# Mutating a nanobody against a Clostridioides difficile repeat protein

The starting design is a 122-residue nanobody that sits against the helices of its target, a tetratricopeptide repeat protein from Clostridioides difficile. All structures and binding outcomes here are computed, not measured.

The target sequence, which may be one domain of the protein: MEIDDKNPLAYYTQSYIYIELQRYDEALKSIDKYLEYLDKNNEAYKIDASDAYNLRGVIFMSKSEFNKARESYNKALELNPDNEYAKTNLNDIKGL

The starting nanobody: QVQLVESGGGLVQPGGSLRLSCAASGFTFSRALMGWYRQAPGKQRELVARFFSSGVTGYADSVKGRFTISGDNAKNTVYLQMNSLKPEDTAVYYCNALVLTPGGRTFSDDYWGQGTQVTVSS

Predicted structure:
């Protein structure tokens, strides 16, 4: 798949598609590309990066890599404490 | 009102081709992850292909190389070109849209068409 490097939403979308296809290693590469291309000076950075770390946590959860999933969800909440998906996901893996 | 209207299903012999269309309205097409699912009798609904307006696509392994998803952003329409059809491709095919939340990066609004029957029979 070819993606325009100047449009990071395409990498997020690609990661989501790979998750739906259960191609978790490819999903992880795509979401890490998204994070790489986010502009840290953008006002939306914290929200966008938080959503990406939440999706990264979902990928690790799907791979049963629970410590890495928790780390990713915690990073999502560090960036945006109001990320309800990350809160729910972190709670759901309690005791795993 | 969100609408997804599928067309192009039908009966075809093995090795044949069909082209499905899904005309979309009621949401911003450029914020939607469009796609096709299929459900054969007695089976779970499965993802076939995905399309995003930037040109990003994805395919299930079972259809890769035989099916091509494409979009016409000006017409808010996605197409599924199905070549080299097999009896195993027999199913109801559903158009699906996952729409980004306003101002967010989460696909949370999930819309489905009514489905179109594809039957591949000798």
């Amino acid at each position: 798949m070819e993606i325009d490097d100047k449009n990071p939403l395409a990498y997020y979308t690609q990661s989501y598609i790979y998750i739906e296809l259960q191609r978790y290693d490819e999903a992880l590469k795509s979401i890490d590309k998204y994070l790489e291309y986010l502009d840290k000076n953008n006002e939306a950075y914290k929200i966008d990066a938080s959503d990406a770390y939440n999706l990264r946590g979902v990928i690790f959860m799907s791979k049963s890599e629970f410590n890495k999933a928790r780390e990713s969800y915690n990073k999502a909440l560090e960036l945006n404490p109001d990320n309800e998906y990350a809160k729910t996901n972190l709670n759901d893996i309690k005791g795993l | 009102q969100v609408q997804l209207v599928e067309s192009g299903g039908g009966l075809v012999q093995p090795g044949g081709s069909l082209r499905l269309s899904c005309a979309a309205s009621g949401f911003t097409f450029s914020r939607a992850l469009m796609g096709w699912y299929r459900q054969a009798p007695g089976k779970q609904r499965e993802l076939v292909a995905r399309f995003f307006s930037s040109g990003v696509t994805g395919y299930a392994d079972s259809v890769k190389g035989r099916f091509t998803i494409s979009g016409d952003n000006a017409k808010n329409t996605v197409y599924l070109q199905m070549n080299s059809l097999k009896p195993e491709d027999t199913a109801v095919y559903y158009c699906n849209a996952l729409v980004l939340t306003p101002g967010g990066r989460t696909f949370s609004d999930d819309y489905w068409g009514q489905g179109t029957q594809v039957t591949v029979s000798s």

Residues are numbered sequentially along each chain, not by an antibody scheme. The binder's Leu33, Leu47, Phe52, Val56, Leu98, Leu100 and Phe107 cover a helical stretch of the target from Leu9 to Leu21. There, target Glu20 forms a salt bridge with binder Arg50 and a hydrogen bond with binder Tyr37. In the binder's CDR3 loop, Arg105 reaches target Leu9, Tyr12, Asp48 and Asp51, while its neighbour Thr106 rests on target Tyr85.

1. Do L33D and Y59E make the binder–target association less stable? Yes, it is predicted to be much less stable. Binder Leu33 lies against target Tyr16 and Ile17, while binder Tyr59 only grazes the target. With both mutated, no reliable bound structure emerges. Burying a carboxylate against a hydrophobic patch is probably costly, though either mutation could contribute.

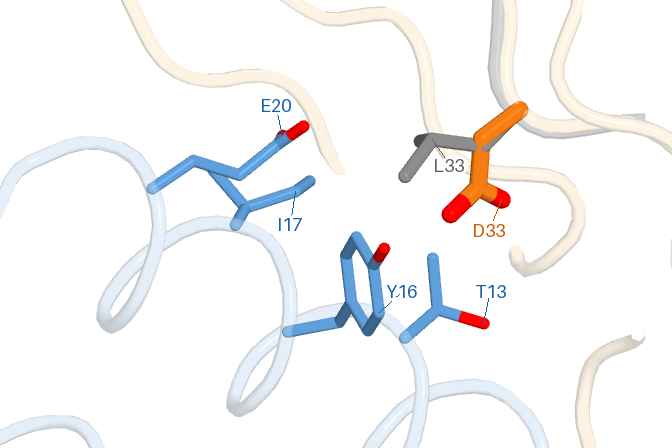
L33D is overlaid on the earlier pose, with the old side chain gray, the new one orange, and target Thr13, Tyr16, Ile17 and Glu20 blue. Throughout, dashed lines are the polar contacts of just the one model drawn; only those that persist from model to model count as bonds in the text.

2. Do R105G and T106V make this nanobody a weaker binder? No, a stronger one, by prediction. Glycine gives up arginine's packing and its salt bridge to target Asp48, but makes backbone hydrogen bonds to both target Tyr12 and Asp51. Valine takes over threonine's contact with target Tyr85. A more flexible backbone may help the loop settle. This candidate becomes the running best.

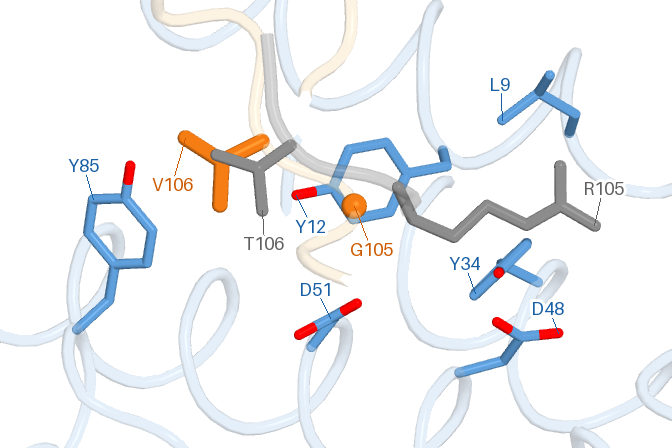
R105G and T106V are shown with target Tyr12, Asp48, Asp51 and Tyr85.

3. Which word fits binding with G55D, G105R and V106L: stronger or weaker? Neither; it is predicted to be about equal. The returning arginine loses glycine's backbone hydrogen bonds, and leucine leans on target Tyr12 instead of Tyr85. The aspartate skims the target's N-terminus, and binder Val56 picks up target Thr13. Gains and losses may cancel, and the running best stays.

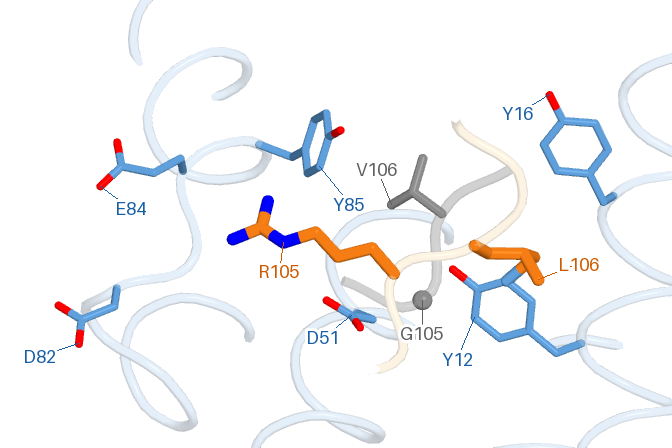
G105R and V106L are shown with target Tyr12, Asp51, Asp82 and Tyr85.

4. Is binding better after L100F, G104L and F107I, or not? Not; it is predicted to be worse. Binder Phe107 spans target Tyr12, Thr13 and Tyr16, whereas isoleucine keeps only the Tyr16 packing and loses a backbone hydrogen bond. Binder position 100 lets go of target Leu9, and the new leucine at 104 adds little contact. Reduced packing is a plausible cause.

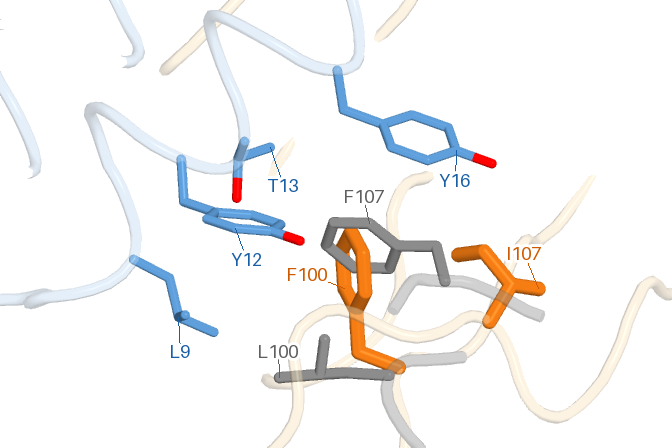
F107I and L100F appear beside target Leu9, Tyr12, Thr13 and Tyr16.

5. Suppose T57I and G104M were present. Would the nanobody become a poorer binder? Yes, a far poorer one in the prediction. Both original residues make only glancing contact. Methionine now reaches target Tyr85, position 57 drifts from target Ile17 toward Met1, and the pose shifts. The new contact may come at the expense of the overall fit.

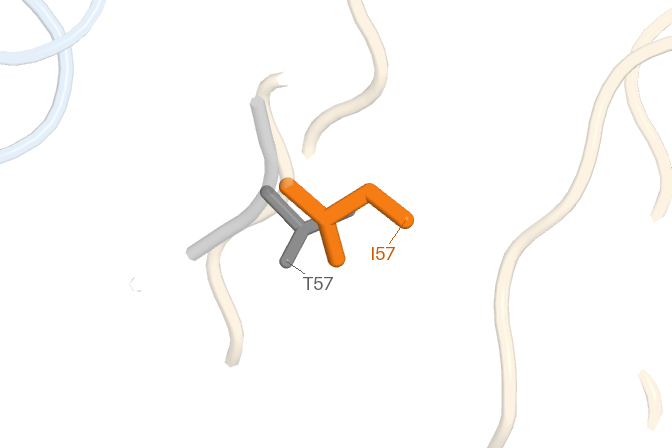
T57I is shown with no target residue near enough to draw.

6. Do S54P and G55D make the association less stable? No, the modelled association becomes more stable. The contacts do not explain why: proline has no steady partner, and aspartate sits near a like charge, target Asp4. Binder Val56 gains target Thr13, but it also does so in candidate 3. Proline may stiffen CDR2 in a useful shape. Both mutations join the running best.

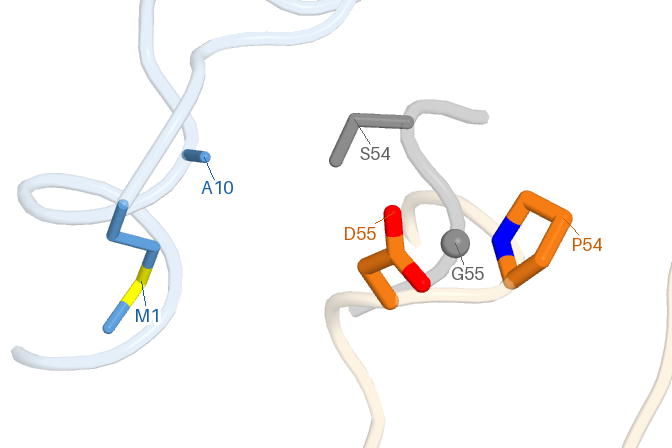
G55D and S54P are shown with target Met1 and Ala10.

7. Do L100H and F107Q make this nanobody a weaker binder? Yes, it is predicted to be weaker. Histidine loses leucine's contact with target Leu9, and glutamine leaves target Tyr12, Thr13 and Tyr16 for Tyr85. The backbone bond from binder Gly105 to target Tyr12 also goes. Polar side chains seem a poor match for this largely hydrophobic surface.

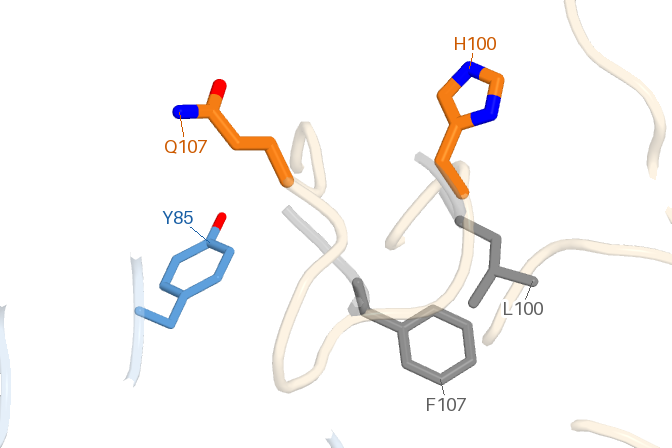
F107Q and L100H appear with target Tyr85, the old binder overlaid on the new pose.

8. Is binding stronger or weaker with G103A, G104R and F107L? Much weaker, as computed. Alanine stays at the margin, and arginine gains packing and a hydrogen bond with target Tyr85. Leucine, however, holds only target Tyr16, dropping Tyr12 and Thr13. As in candidate 5, reaching that Tyr85 from binder position 104 is not enough to make the candidate better.

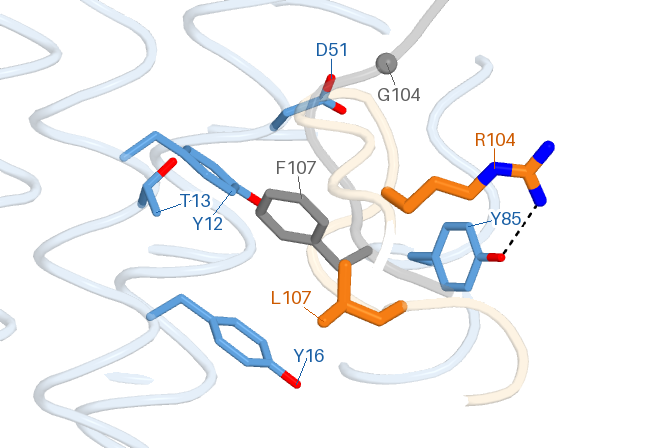
F107L and G104R are shown with target Tyr12, Thr13, Tyr16, Asp51 and Tyr85.

9. Is binding better after L33F and G58I, or not? It is predicted to be far worse. Binder Leu33 nestles against target Thr13, Tyr16 and Ile17, and binder Gly58 lies just off target Ile17 and Leu21. The mutant cannot be placed on the target with confidence. Both mutations add bulk, so there may be too little room at one or both sites.

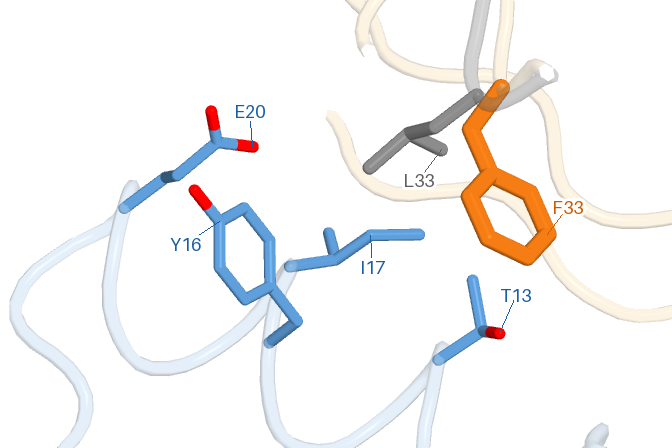
L33F is overlaid on the earlier pose beside target Thr13, Tyr16, Ile17 and Glu20.

10. Suppose Y59V, G105H and V106Y were present. Would the nanobody become a poorer binder? No, it is expected to be a better one. Histidine keeps the backbone bond to target Tyr12, packs among target Tyr12, Tyr34, Asp48 and Asp51, and hydrogen bonds to Tyr34 and Asp51. The new tyrosine retains target Tyr85 and also bonds to Asp51, while binder Val59 gains a backbone bond to target Arg23. Rings that both pack and hydrogen bond appear to suit this polar, aromatic patch, although binder Leu33, Leu100 and Phe107 each give up some packing. All three mutations enter the running best.

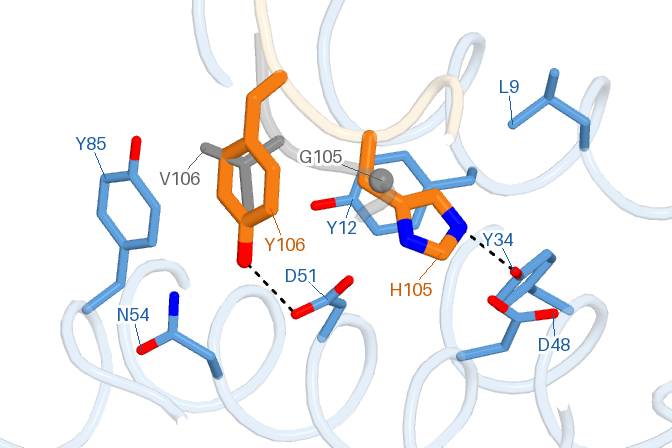
G105H and V106Y appear among target Tyr12, Tyr34, Asp48, Asp51 and Tyr85.

11. Do R50K and F107L make the association less stable? Yes, much less stable in the model. Lysine preserves the contact with target Ile17 and the salt bridge to Glu20, and leucine still meets target Tyr16. Yet the pose shifts, separating binder His105 from target Tyr12 and breaking binder Val59's bond to target Arg23. Side-chain shape may matter here even when charge and hydrophobicity are conserved.

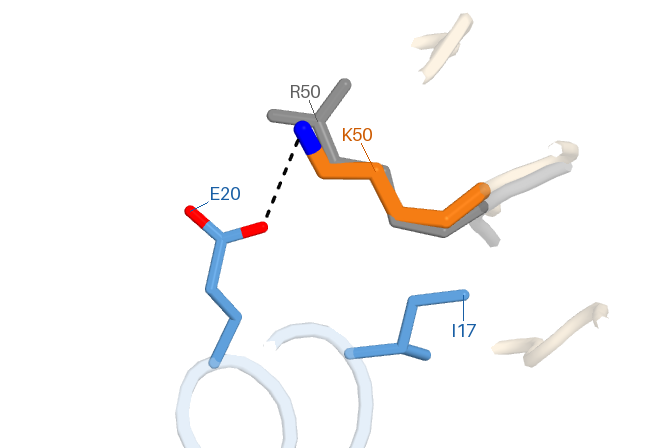
R50K is shown with target Ile17 and Glu20.

12. Do G104S and Y106S make this nanobody a weaker binder? Yes, weaker by prediction. Neither serine finds a lasting contact, so tyrosine's hold on target Asp51 and Tyr85 disappears. Binder His105 also loses its backbone bond to target Tyr12. Serine has a hydroxyl too, but is probably too short to stand in for tyrosine.

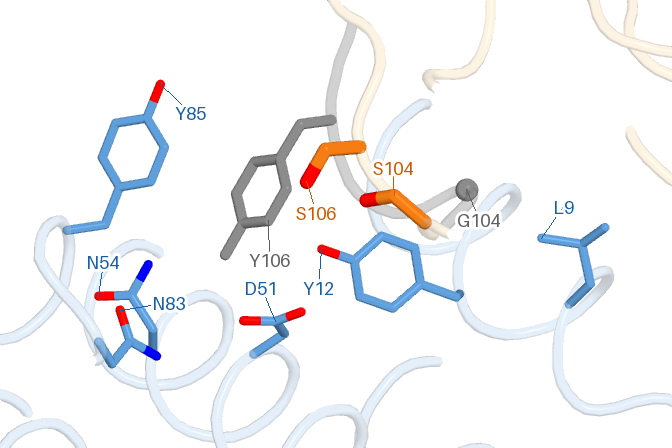
Y106S and G104S are shown with target Leu9, Tyr12, Asp51 and Tyr85.

13. Which describes binding with T57M, V59Y and H105R: stronger or weaker? Predicted binding is far weaker. Methionine keeps threonine's backbone bond to target Gln14, but tyrosine loses valine's to target Arg23. Arginine retains the backbone bond to target Tyr12 and forms a salt bridge with Asp51, while histidine's packing and its bond to target Tyr34 vanish. Charge pairing may be a poor substitute for that close fit.

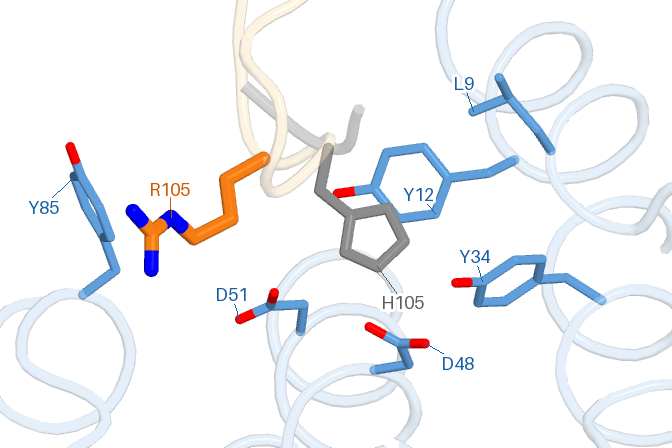
H105R appears among target Tyr12, Tyr34, Asp48 and Asp51.

14. Is binding better after G104I and H105G, or not? Not; the computed binding is worse. Glycine keeps only the backbone bond to target Tyr12, and isoleucine merely brushes target Asp51. Binder Phe52 and Leu100 regain target Leu9, and binder Phe107 regains target Thr13, apparently without making up the difference. Glycine at 105 works in candidate 2, but here it replaces a well-connected histidine.

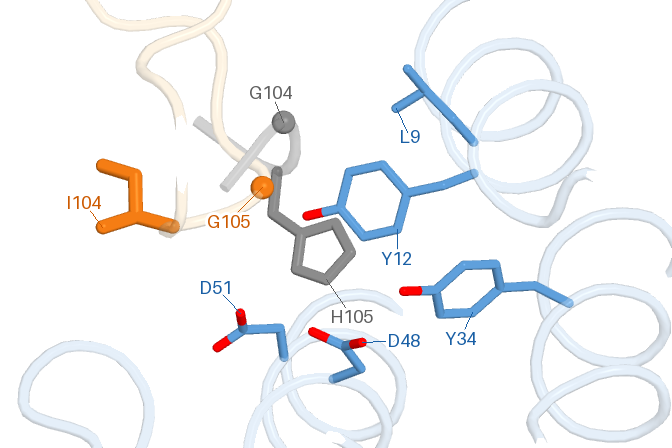
H105G and G104I are shown with target Leu9, Tyr12, Tyr34, Asp48 and Asp51.

15. Suppose T57L, L98D and F107L were present. Would the nanobody become a poorer binder? Yes, a much poorer one is predicted. In the running best, binder Thr57 bonds to target Gln14, binder Phe107 rests on target Tyr16, and binder Leu98 lies near target Tyr16 and Glu20. The mutant has no dependable pose to inspect. Repulsion between the new aspartate and target Glu20 is one possible contributor.

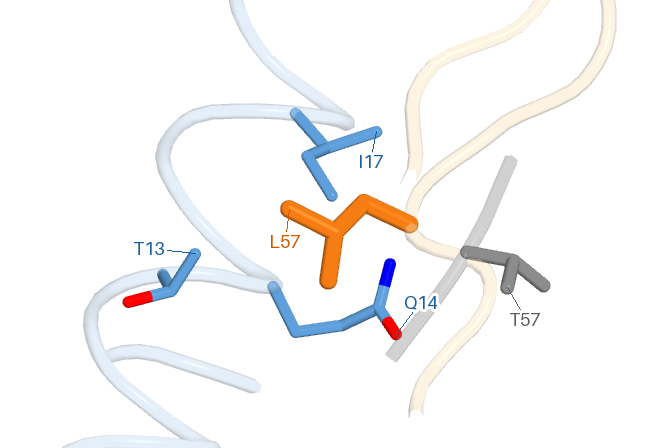
T57L is overlaid on the earlier pose beside target Thr13, Gln14 and Ile17.

16. Do R50S and L98M make the association less stable? Yes, its predicted stability falls. Serine still meets target Ile17 but cannot form arginine's salt bridge to target Glu20, and binder His105 loses its backbone bond to target Tyr12. Methionine gains packing on target Tyr16, and binder Asp61 forms a salt bridge with target Arg23. These additions seem insufficient to cover the losses.

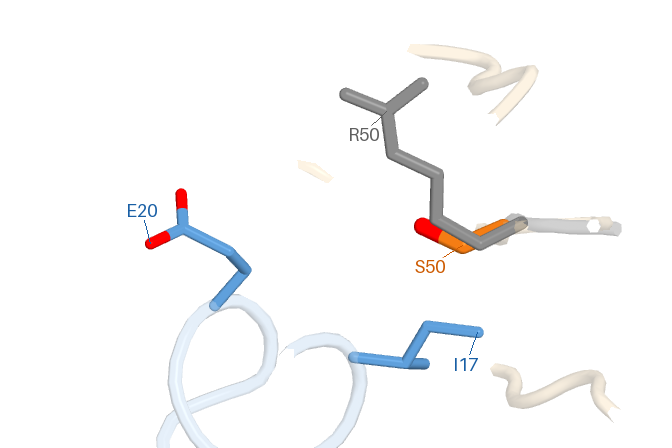
R50S is shown with target Ile17 and Glu20.

17. Do V56I, G58N and Y106D make this nanobody a weaker binder? Yes, far weaker in the prediction. The nanobody adopts a different pose, with isoleucine trading target Ala10 and Thr13 for Tyr18, and asparagine only grazing target Leu21. Aspartate loses tyrosine's contacts with target Asp51 and Tyr85. An acid at binder position 106 may be repelled by target Asp51, though its effect is not isolated.

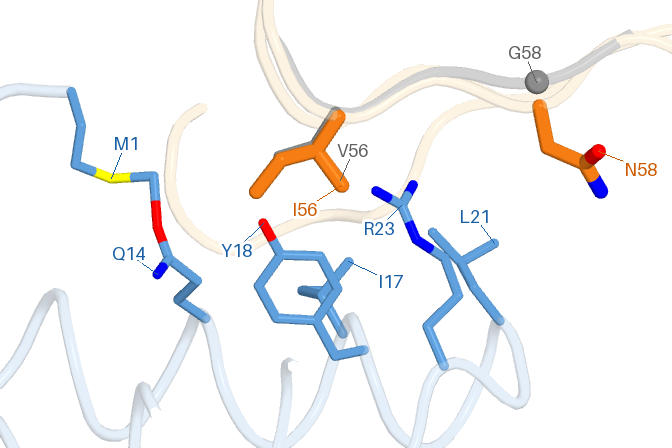
V56I and G58N appear with target Gln14, Ile17, Tyr18 and Leu21, the old binder overlaid on the new pose.

The best design overall is candidate 10, which is predicted to bind far better than the start. It differs from the starting nanobody by S54P, G55D, Y59V, R105H and T106Y.

Its sequence: QVQLVESGGGLVQPGGSLRLSCAASGFTFSRALMGWYRQAPGKQRELVARFFSPDVTGVADSVKGRFTISGDNAKNTVYLQMNSLKPEDTAVYYCNALVLTPGGHYFSDDYWGQGTQVTVSS

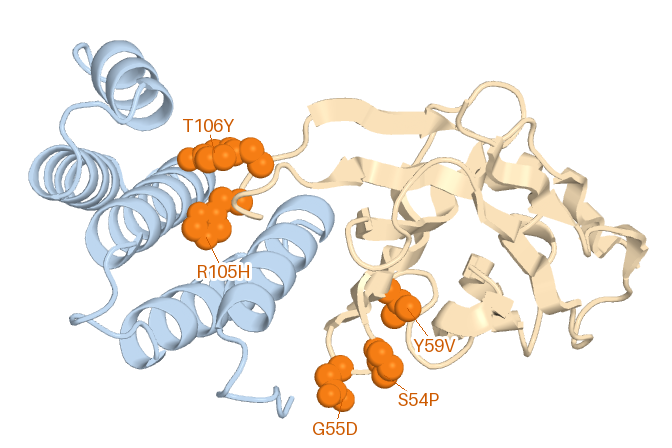
The final complex is shown with the target pale blue, the binder pale orange, and the side chains that differ from the start as orange spheres.

Against this target, the predictions favor a binder that covers two neighbouring surfaces. The first is the target helix from Ala10 to Leu21, which takes hydrophobic side chains: binder Leu33, Leu47, Phe52, Val56 and Phe107. Binder Arg50 supplies a long, positive partner for target Glu20, and binder Thr57 and Val59 add backbone hydrogen bonds to target Gln14 and Arg23. Nearby, the binder's Pro54 and Asp55 are favored as a pair despite making little contact.

The second surface is the cluster of target Tyr12, Tyr34, Asp48, Asp51 and Tyr85. Here the predictions favor rings that can also hydrogen bond, as binder His105 and Tyr106 do.

Every candidate combines mutations, so the cautions are patterns rather than verdicts on single residues. On the binder, the predictions argue against replacing Phe107 or Arg50, even with similar residues, against enlarging Gly58 or Gly104, and against larger hydrophobic residues at position 57. They also disfavor acids at positions 33, 98 and 106, extra bulk at 33, and new contacts that come at the price of shifting the pose.